# Substitutions in a minibinder against 4-amino-4-deoxychorismate mutase

The target is 4-amino-4-deoxychorismate mutase from Streptomyces pristinaespiralis.

Target sequence: MTPPAIPAAPPATGPAAATDPLDALRARLDAADAALLDAVRTRLDICLRIGEYKRLHQVPMMQPHRIAQVHANAARYAADHGIDPAFLRTLYDTIITETCRLEDEWIASGGAPVPTPVHASASARGAVS

Starting binder: MSPKEYYQIYKVLEEALRRAEARVAALAADGDATEDEREDAKRRARIARRRLNTFIELNADLQ

Computed backbone of the complex, before any changes:
């Protein structure tokens, strides 16, 4: 099995289905998608754990300075990598909105842990923390 | 107010501020802009900033 890049090249073009360059690119895309999905899951989990900490220690759940920092970091990343900053702002708005929805559910449940995977959705603490 | 409700309002107010500030910058760079246009844009940006700050202050203790 070749590295995450385009795999085994024509080594074999032999009778076996040689690695089609398109299939190789699709494999790389699948790996990128898996990493993306896992990162979103992890971020949701971490934000929920932060929210739980905030509730236990009476820290305000919504922290506008942190919200602004997250968006500023995304805008800088977009500029550095040739990505439309509006796209990353929309992406983070979507993620933060879902995190806040999970926080709403956790608060309504009285703080019971929310099962993974997506959980790890154990509530939305500090989504925008 | 719930976290989701807070964030929905926050992003509307913050976007309005960003748009107003971008307008100020655009007019500052526009050699054809009149002084009245520049001052109006600055006033609108101050109003947008005040609205965002007021919302943040009124909801500072959101659980």
């Amino acid at each position: 099995m070749t590295p995450p890049a385009i795999p085994a090249a024509p080594p074999a073009t032999g009778p076996a289905a040689a690695t089609d360059p398109l299939d190789a690119l699709r494999a790389r895309l699948d790996a990128a998608d898996a990493a993306l999905l896992d990162a979103v899951r992890t971020r949701l989990d971490i934000c929920l754990r932060i929210g739980e900490y905030k509730r236990l220690h009476q820290v305000p759940m919504m922290q506008p300075h942190r919200i602004a920092q997250v968006h500023a970091n995304a805008a800088r990343y977009a500029a550095d990598h040739g990505i439309d900053p509006a796209f990353l702002r929309t992406l983070y708005d979507t993620i933060i909105t879902e995190t806040c929805r999970l926080e709403d559910e956790w608060i309504a449940s009285g703080g019971a842990p929310v099962p993974t995977p997506v959980h790890a959705s154990a509530s939305a603490r500090g989504a925008v923390s | 107010m719930s976290p989701k409700e807070y964030y929905q309002i926050y992003k509307v107010l913050e976007e309005a501020l960003r748009r107003a500030e971008a307008r100020v910058a655009a007019l500052a760079a526009d050699g054809d802009a009149t002084e009245d246009e520049r001052e109006d844009a600055k006033r609108r940006a101050r109003i947008a900033r005040r609205r965002l700050n007021t919302f943040i202050e009124l909801n500072a203790d959101l659980q």

All structures and binding outcomes described here are computational predictions, not assay results.

## The binder's N-terminal turns

The first step applies p.Tyr6Val/p.Tyr7Asn to the starting binder, the initial template. Binder Tyr6 rests against target Met62, while Tyr7 contacts target Ile67, Ile96 and Cys100 and hydrogen-bonds to His71 and Asp93. When the pair is introduced, predicted binding is greatly weakened. No reliable pose remains, probably because the smaller side chains cannot cover this largely nonpolar surface.

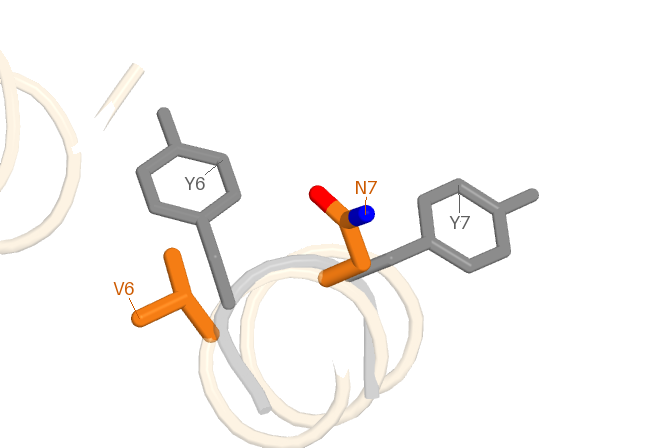
Overlay for p.Tyr6Val/p.Tyr7Asn; close-ups show old side chains in gray, new ones in orange and any target residues in blue. Dashes in these pictures mark polar contacts in a single prediction; the description keeps to bonds found in a majority of the models.

In p.Pro3Val/p.Tyr7Gln, Tyr7 is replaced along with Pro3, which lies against target Cys100, Glu103 and Ile107. Under these substitutions, modelled binding is far worse. The binder cannot be placed with confidence, and loss of the ring at position 7 is a plausible, though unisolated, cause.

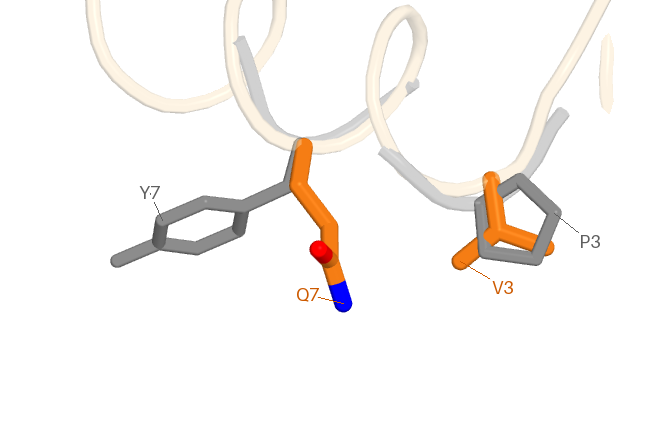
The p.Pro3Val/p.Tyr7Gln sites, with the previous binder superposed on the new pose.

## Polar positions and the C-terminal tail

The substitution p.Glu15Asn alters a first-helix residue with no stable target contact. Following it, the binder is expected to bind about as tightly as the template, which stays unchanged. Asn15 only grazes target Arg89 and Asp93. Binder Gln8 gains a hydrogen bond to target Thr97, perhaps offset by losses that include binder Glu14's salt bridge to target Arg89.

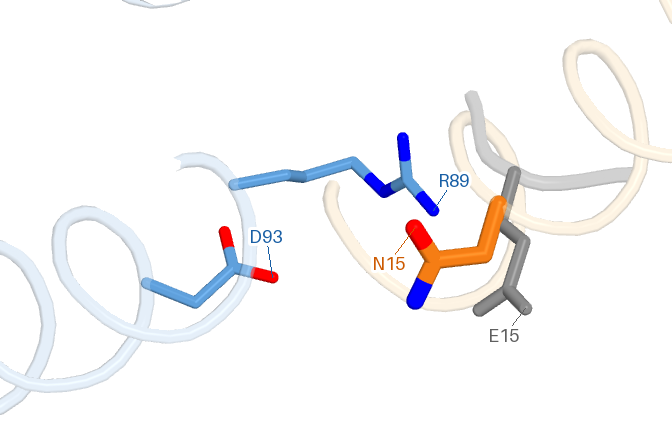
The p.Glu15Asn site with target Arg89 and Asp93.

Next, p.Lys4Glu replaces a lysine that contacts target Cys100 and Arg101 and hydrogen-bonds through its backbone to Asp104. When it enters the template, computed binding is sharply weakened. No dependable pose emerges, possibly because target Glu103 and Asp104 repel the new carboxylate.

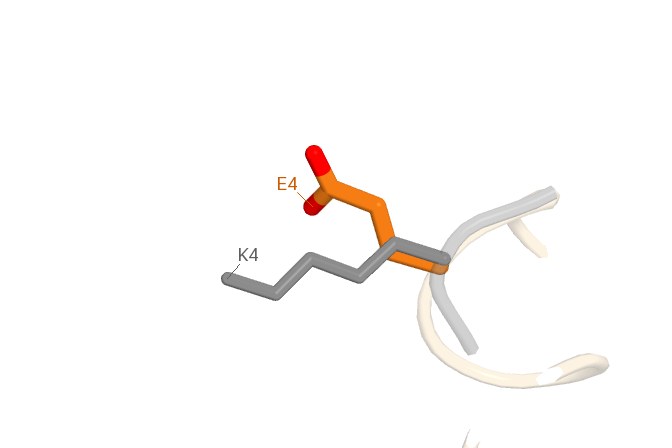
The p.Lys4Glu site, with the previous binder superposed on the new pose.

At the C-terminus, p.Gln63Tyr replaces a residue that only brushes target Arg55, Met61 and Ile107. Under this substitution, predicted binding is essentially unaffected, and Gln63 stays. The tyrosine lies against target Gln58, Val59 and Pro60, but contacts from a presumably mobile terminus may be worth little.

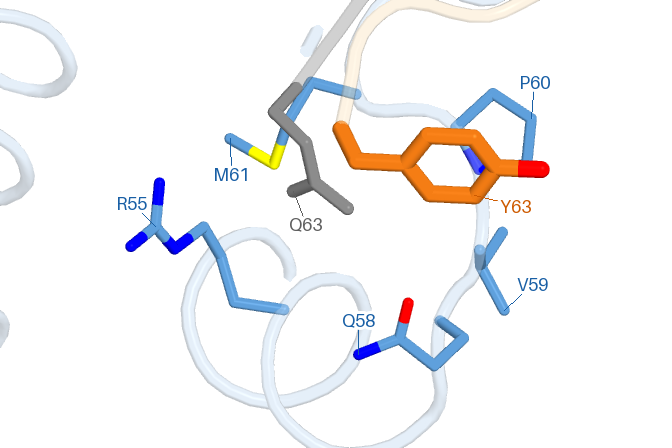
The p.Gln63Tyr site with target Arg55, Gln58, Val59, Pro60 and Met61.

## The face of the first helix

The step p.Lys4Tyr/p.Tyr7Phe/p.Leu62Val changes two residues touching target Cys100, along with Leu62, which touches target Met62 and shares a backbone hydrogen bond with Met61. Following it, the binder is predicted to bind more tightly and becomes the template. Tyr4 and Phe7 both reach target Thr97, to which binder Gln8 and Lys11 now hydrogen-bond. Phe7 gives up the hydroxyl's hydrogen bonds, and Val62 has no persistent contact here. Closer packing around Thr97 may explain the gain, but no single substitution can be credited.

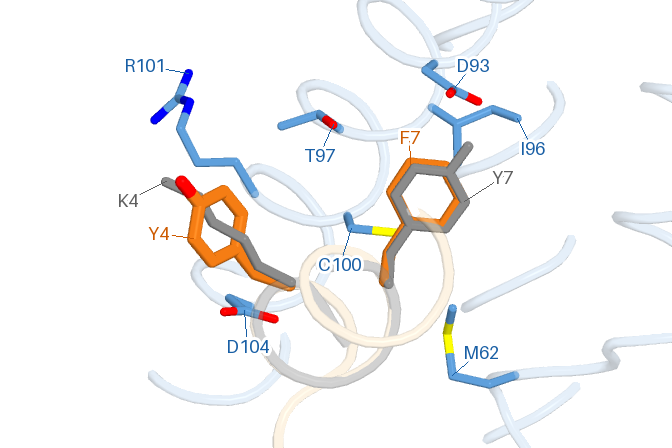
The p.Lys4Tyr/p.Tyr7Phe sites with target Met62, Asp93, Ile96, Thr97, Cys100, Arg101 and Asp104.

In p.Tyr10Phe/p.Arg18Trp, the outgoing tyrosine touches target Ile67, and the arginine sits against the like-charged target Arg89. When both are replaced, modelled binding is improved, and the pair is carried forward. Phe10 contacts target Pro64 and Ile67, while Trp18 covers target Pro85, Ala86 and Arg89. Exchanging charge repulsion for broad aromatic packing is a likely contributor.

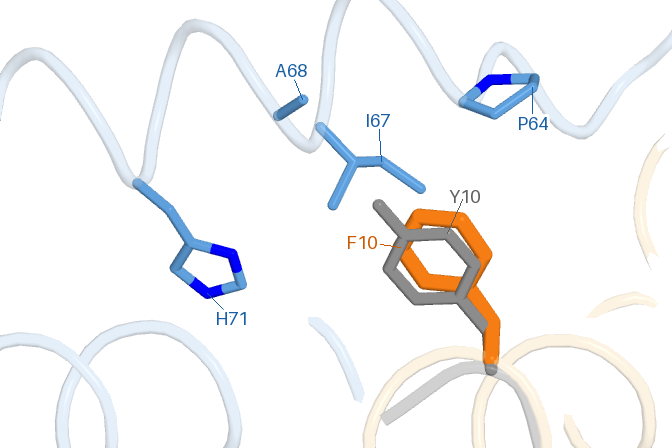
The p.Tyr10Phe site with target Pro64, Ile67, Ala68 and His71.

The next step repeats p.Glu15Asn, with Glu15 now against target Arg89 and near the like-charged Asp93. Under this substitution, computed binding is slightly better, and the template is updated. Asn15 hydrogen-bonds to both target residues, although binder Trp18 loses touch with target Pro85. The neutral amide probably helps now because position 15 has joined the interface.

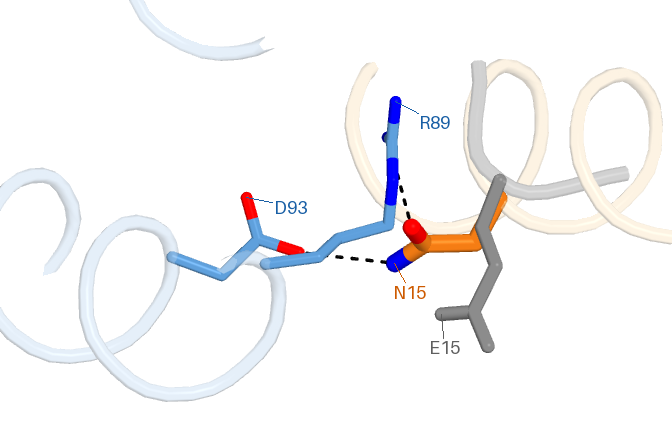
The p.Glu15Asn site beside target Arg89 and Asp93.

The substitution p.Trp18Arg replaces the indole lying on target Ala86 and Arg89. Following it, the binder is expected to bind far less tightly, so Trp18 stays. Two positive charges meet again, and binder Asn15 loses its bond to target Asp93. This supports a role for Trp18 in the earlier paired gain.

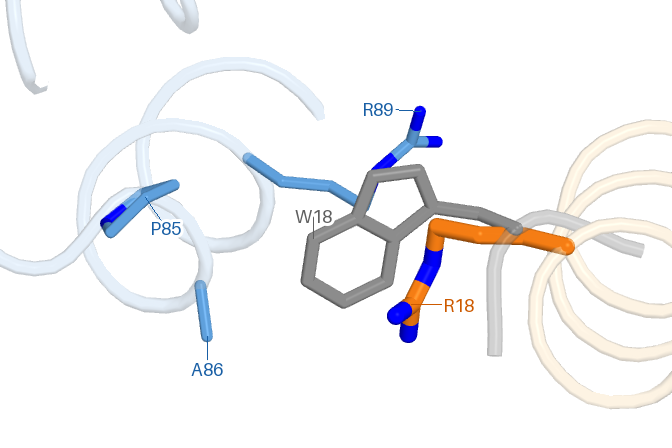
The p.Trp18Arg site with target Pro85, Ala86 and Arg89.

In p.Phe10Tyr/p.Ala22Arg, the phenylalanine contacts target Pro64 and Ile67, while the alanine has no lasting contact. When the pair is introduced, predicted binding is slightly improved, and both substitutions are kept. Tyr10 has the same partners and Arg22 merely skims target Pro85, so the contacts do not explain the gain.

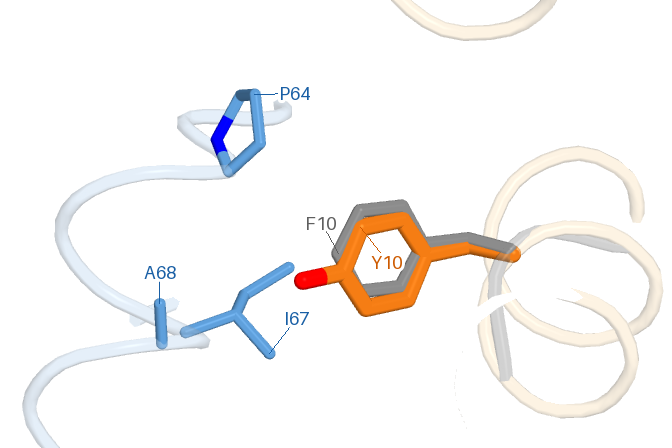
The p.Phe10Tyr site with target Pro64, Ile67 and Ala68.

The step p.Pro3Val/p.Tyr10Phe changes that ring again, together with the proline on target Cys100, Glu103 and Ile107. Under it, modelled binding is about the same, and the template stands. Val3 contacts target Met62 and Cys100 and makes a backbone hydrogen bond to Asp104, while Phe10 packs as before. This tolerance suggests that p.Tyr7Gln drove the loss in the second step.

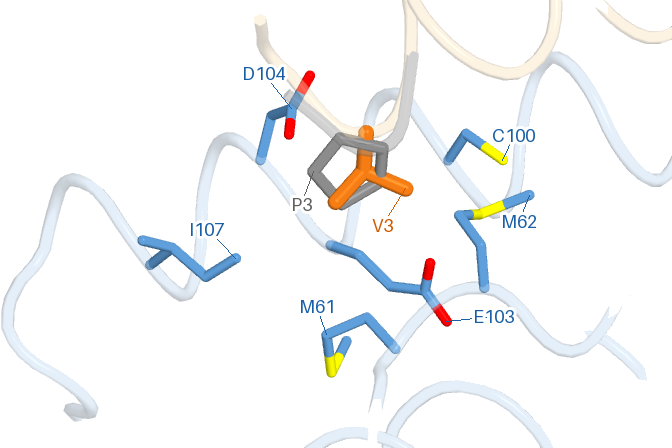
The p.Pro3Val site with target Met62, Cys100, Glu103, Asp104 and Ile107.

In p.Ser2Glu/p.Tyr10Gln, the serine hydrogen-bonds to target Asp104 and the tyrosine covers target Pro64 and Ile67. Following these substitutions, the binder is predicted to bind much less tightly, and neither is kept. Its pose is uncertain; repulsion from Asp104, loss of the ring, or both could be responsible.

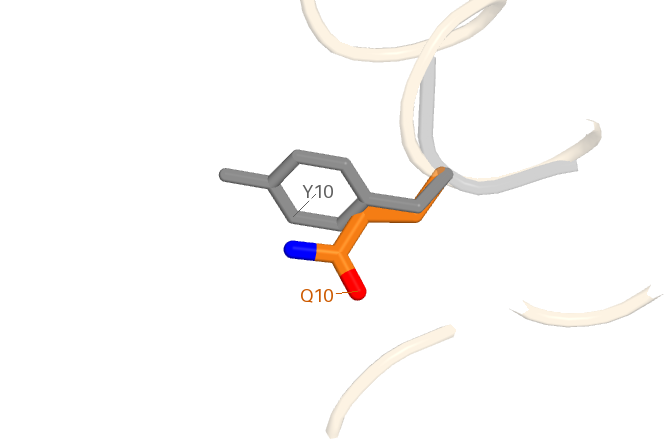
The p.Tyr10Gln site, with the previous binder superposed on the new pose.

## Along the target helix from Arg89 to Asp104

The step p.Phe7Tyr/p.Asp36Glu alters the ring nestled among target Met62, Ile67, Asp93, Ile96, Thr97 and Cys100, plus a second-helix residue outside the interface. When it is applied, computed binding is left essentially unchanged, and the template is retained. Tyr7 hydrogen-bonds to target His71 and Asp93, but those bonds may only repay the cost of burying a hydroxyl.

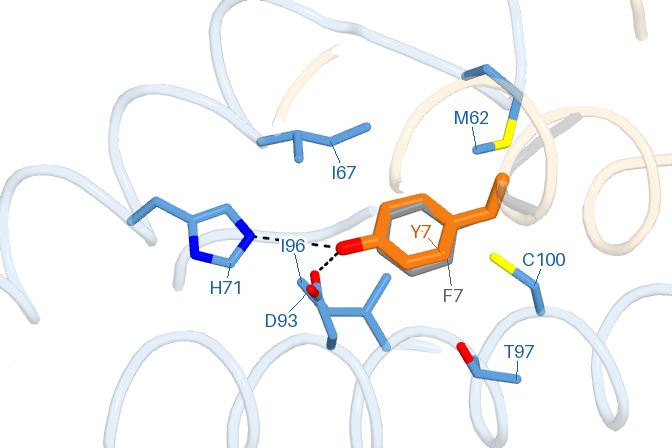
The p.Phe7Tyr site with target Met62, Ile67, His71, Asp93, Ile96, Thr97 and Cys100.

In p.Tyr4Arg/p.Glu14Asp, the tyrosine lies on target Thr97, Cys100 and Arg101, and the glutamate forms a salt bridge with target Arg89. Under the pair, predicted binding is largely unaffected, and the variant is set aside. Arg4 keeps all of those partners except Thr97, and Asp14 preserves the bridge.

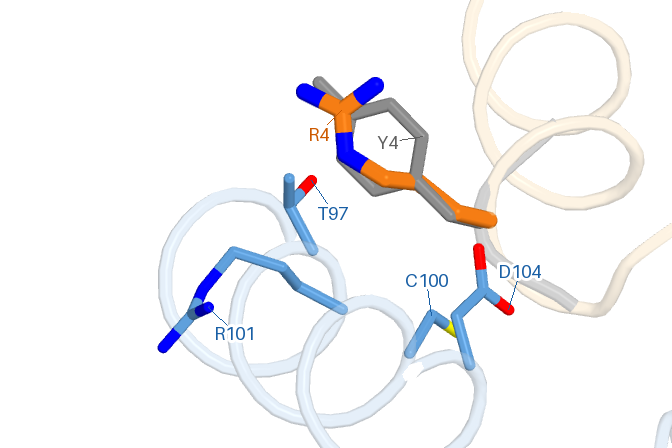
The p.Tyr4Arg site with target Thr97, Cys100, Arg101 and Asp104.

Next, p.Glu14Asp alone shortens the acidic partner of target Arg89. Following it, the binder is expected to bind more tightly and becomes the template. The contacts are unchanged, though a shorter side chain may lose less freedom in forming the bridge. By inference, p.Tyr4Arg cancels this benefit in the preceding step.

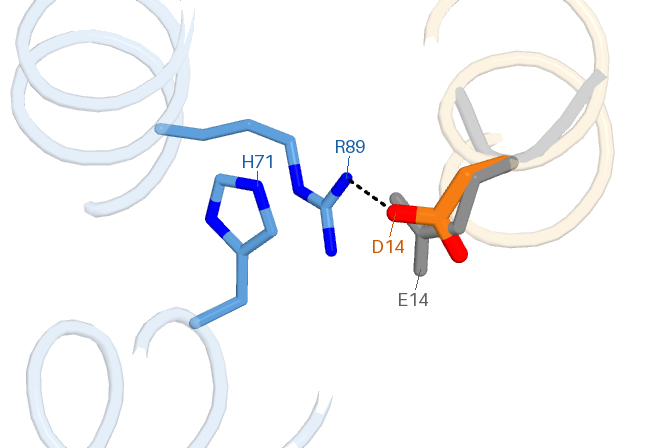
The p.Glu14Asp site with target His71 and Arg89.

The step p.Tyr4Glu/p.Lys11Tyr/p.Ala60Met replaces the ring on target Thr97, Cys100 and Arg101, a lysine touching target Asp93 and bonded to Thr97, and an alanine grazing target Pro60. When all three are introduced, modelled binding is severely weakened, and none is kept. No trustworthy pose results. Glu4 is suspect given its earlier effect alone, but the others may contribute.

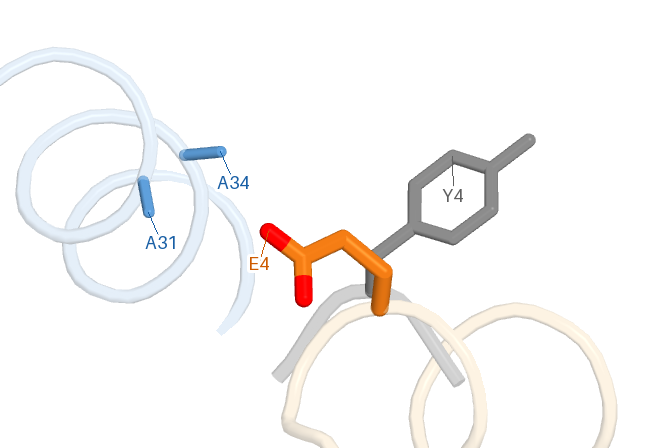
The p.Tyr4Glu site, with the previous binder superposed on the new pose and target Ala31 and Ala34 drawn.

On its own, p.Phe7Tyr adds a hydroxyl to the ring seated against target Ile67, Ile96 and their neighbors. Under it, computed binding is about the same, and Phe7 stays. Hydrogen bonds to target His71 and Asp93 return, suggesting that the ring matters more than its hydroxyl.

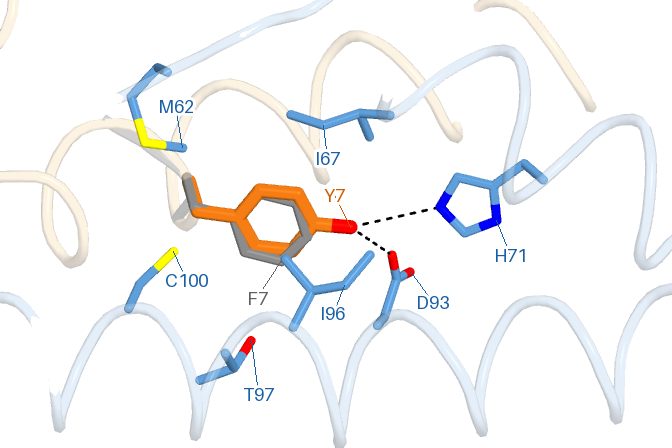
The p.Phe7Tyr site among target Met62, Ile67, His71, Asp93, Ile96, Thr97 and Cys100.

## The interface as a whole

The best design carries p.Lys4Tyr/p.Tyr7Phe/p.Glu14Asp/p.Glu15Asn/p.Arg18Trp/p.Ala22Arg/p.Leu62Val and is predicted to bind far better than the starting binder, with a confidently modelled interface.

Final binder: MSPYEYFQIYKVLDNALWRAERRVAALAADGDATEDEREDAKRRARIARRRLNTFIELNADVQ

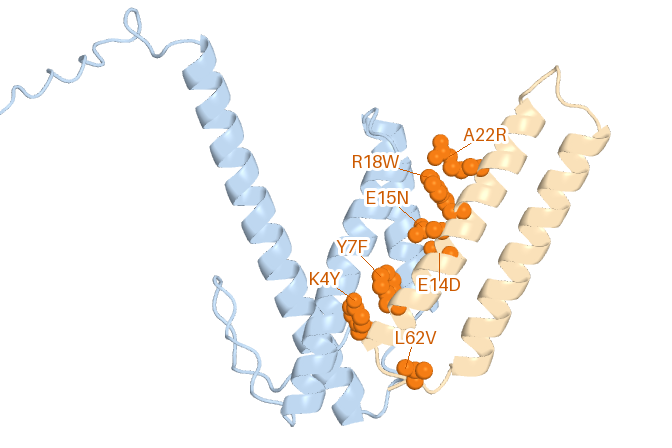
The final complex, with the target pale blue, the binder pale orange and side chains that differ from the start as orange spheres.

The binder's first helix carries the interface, supported by Ile56 on target Pro64 and by Val62, which in the final model contacts target Met61 and Met62. The predictions favor aromatic side chains along that helix: Tyr4 against target Thr97 and Arg101, Phe or Tyr at 7 between target Ile67 and Ile96, either ring at 10 over target Pro64, and Trp18 on target Ala86 and Arg89. Binder Tyr6 covers target Met62 but is never varied alone, and position 3 appears to accept Pro or Val.

Among polar residues, the predictions favor Asp14 and, more modestly, Asn15 facing target Arg89. Binder Ser2 hydrogen-bonds to target Asp104, and binder Gln8 and Lys11 to target Thr97. The predictions disfavor glutamate at binder position 4 and arginine at 18. On the weaker evidence of combined substitutions, they also disfavor glutamate at 2 and amides in place of the rings at 7 and 10.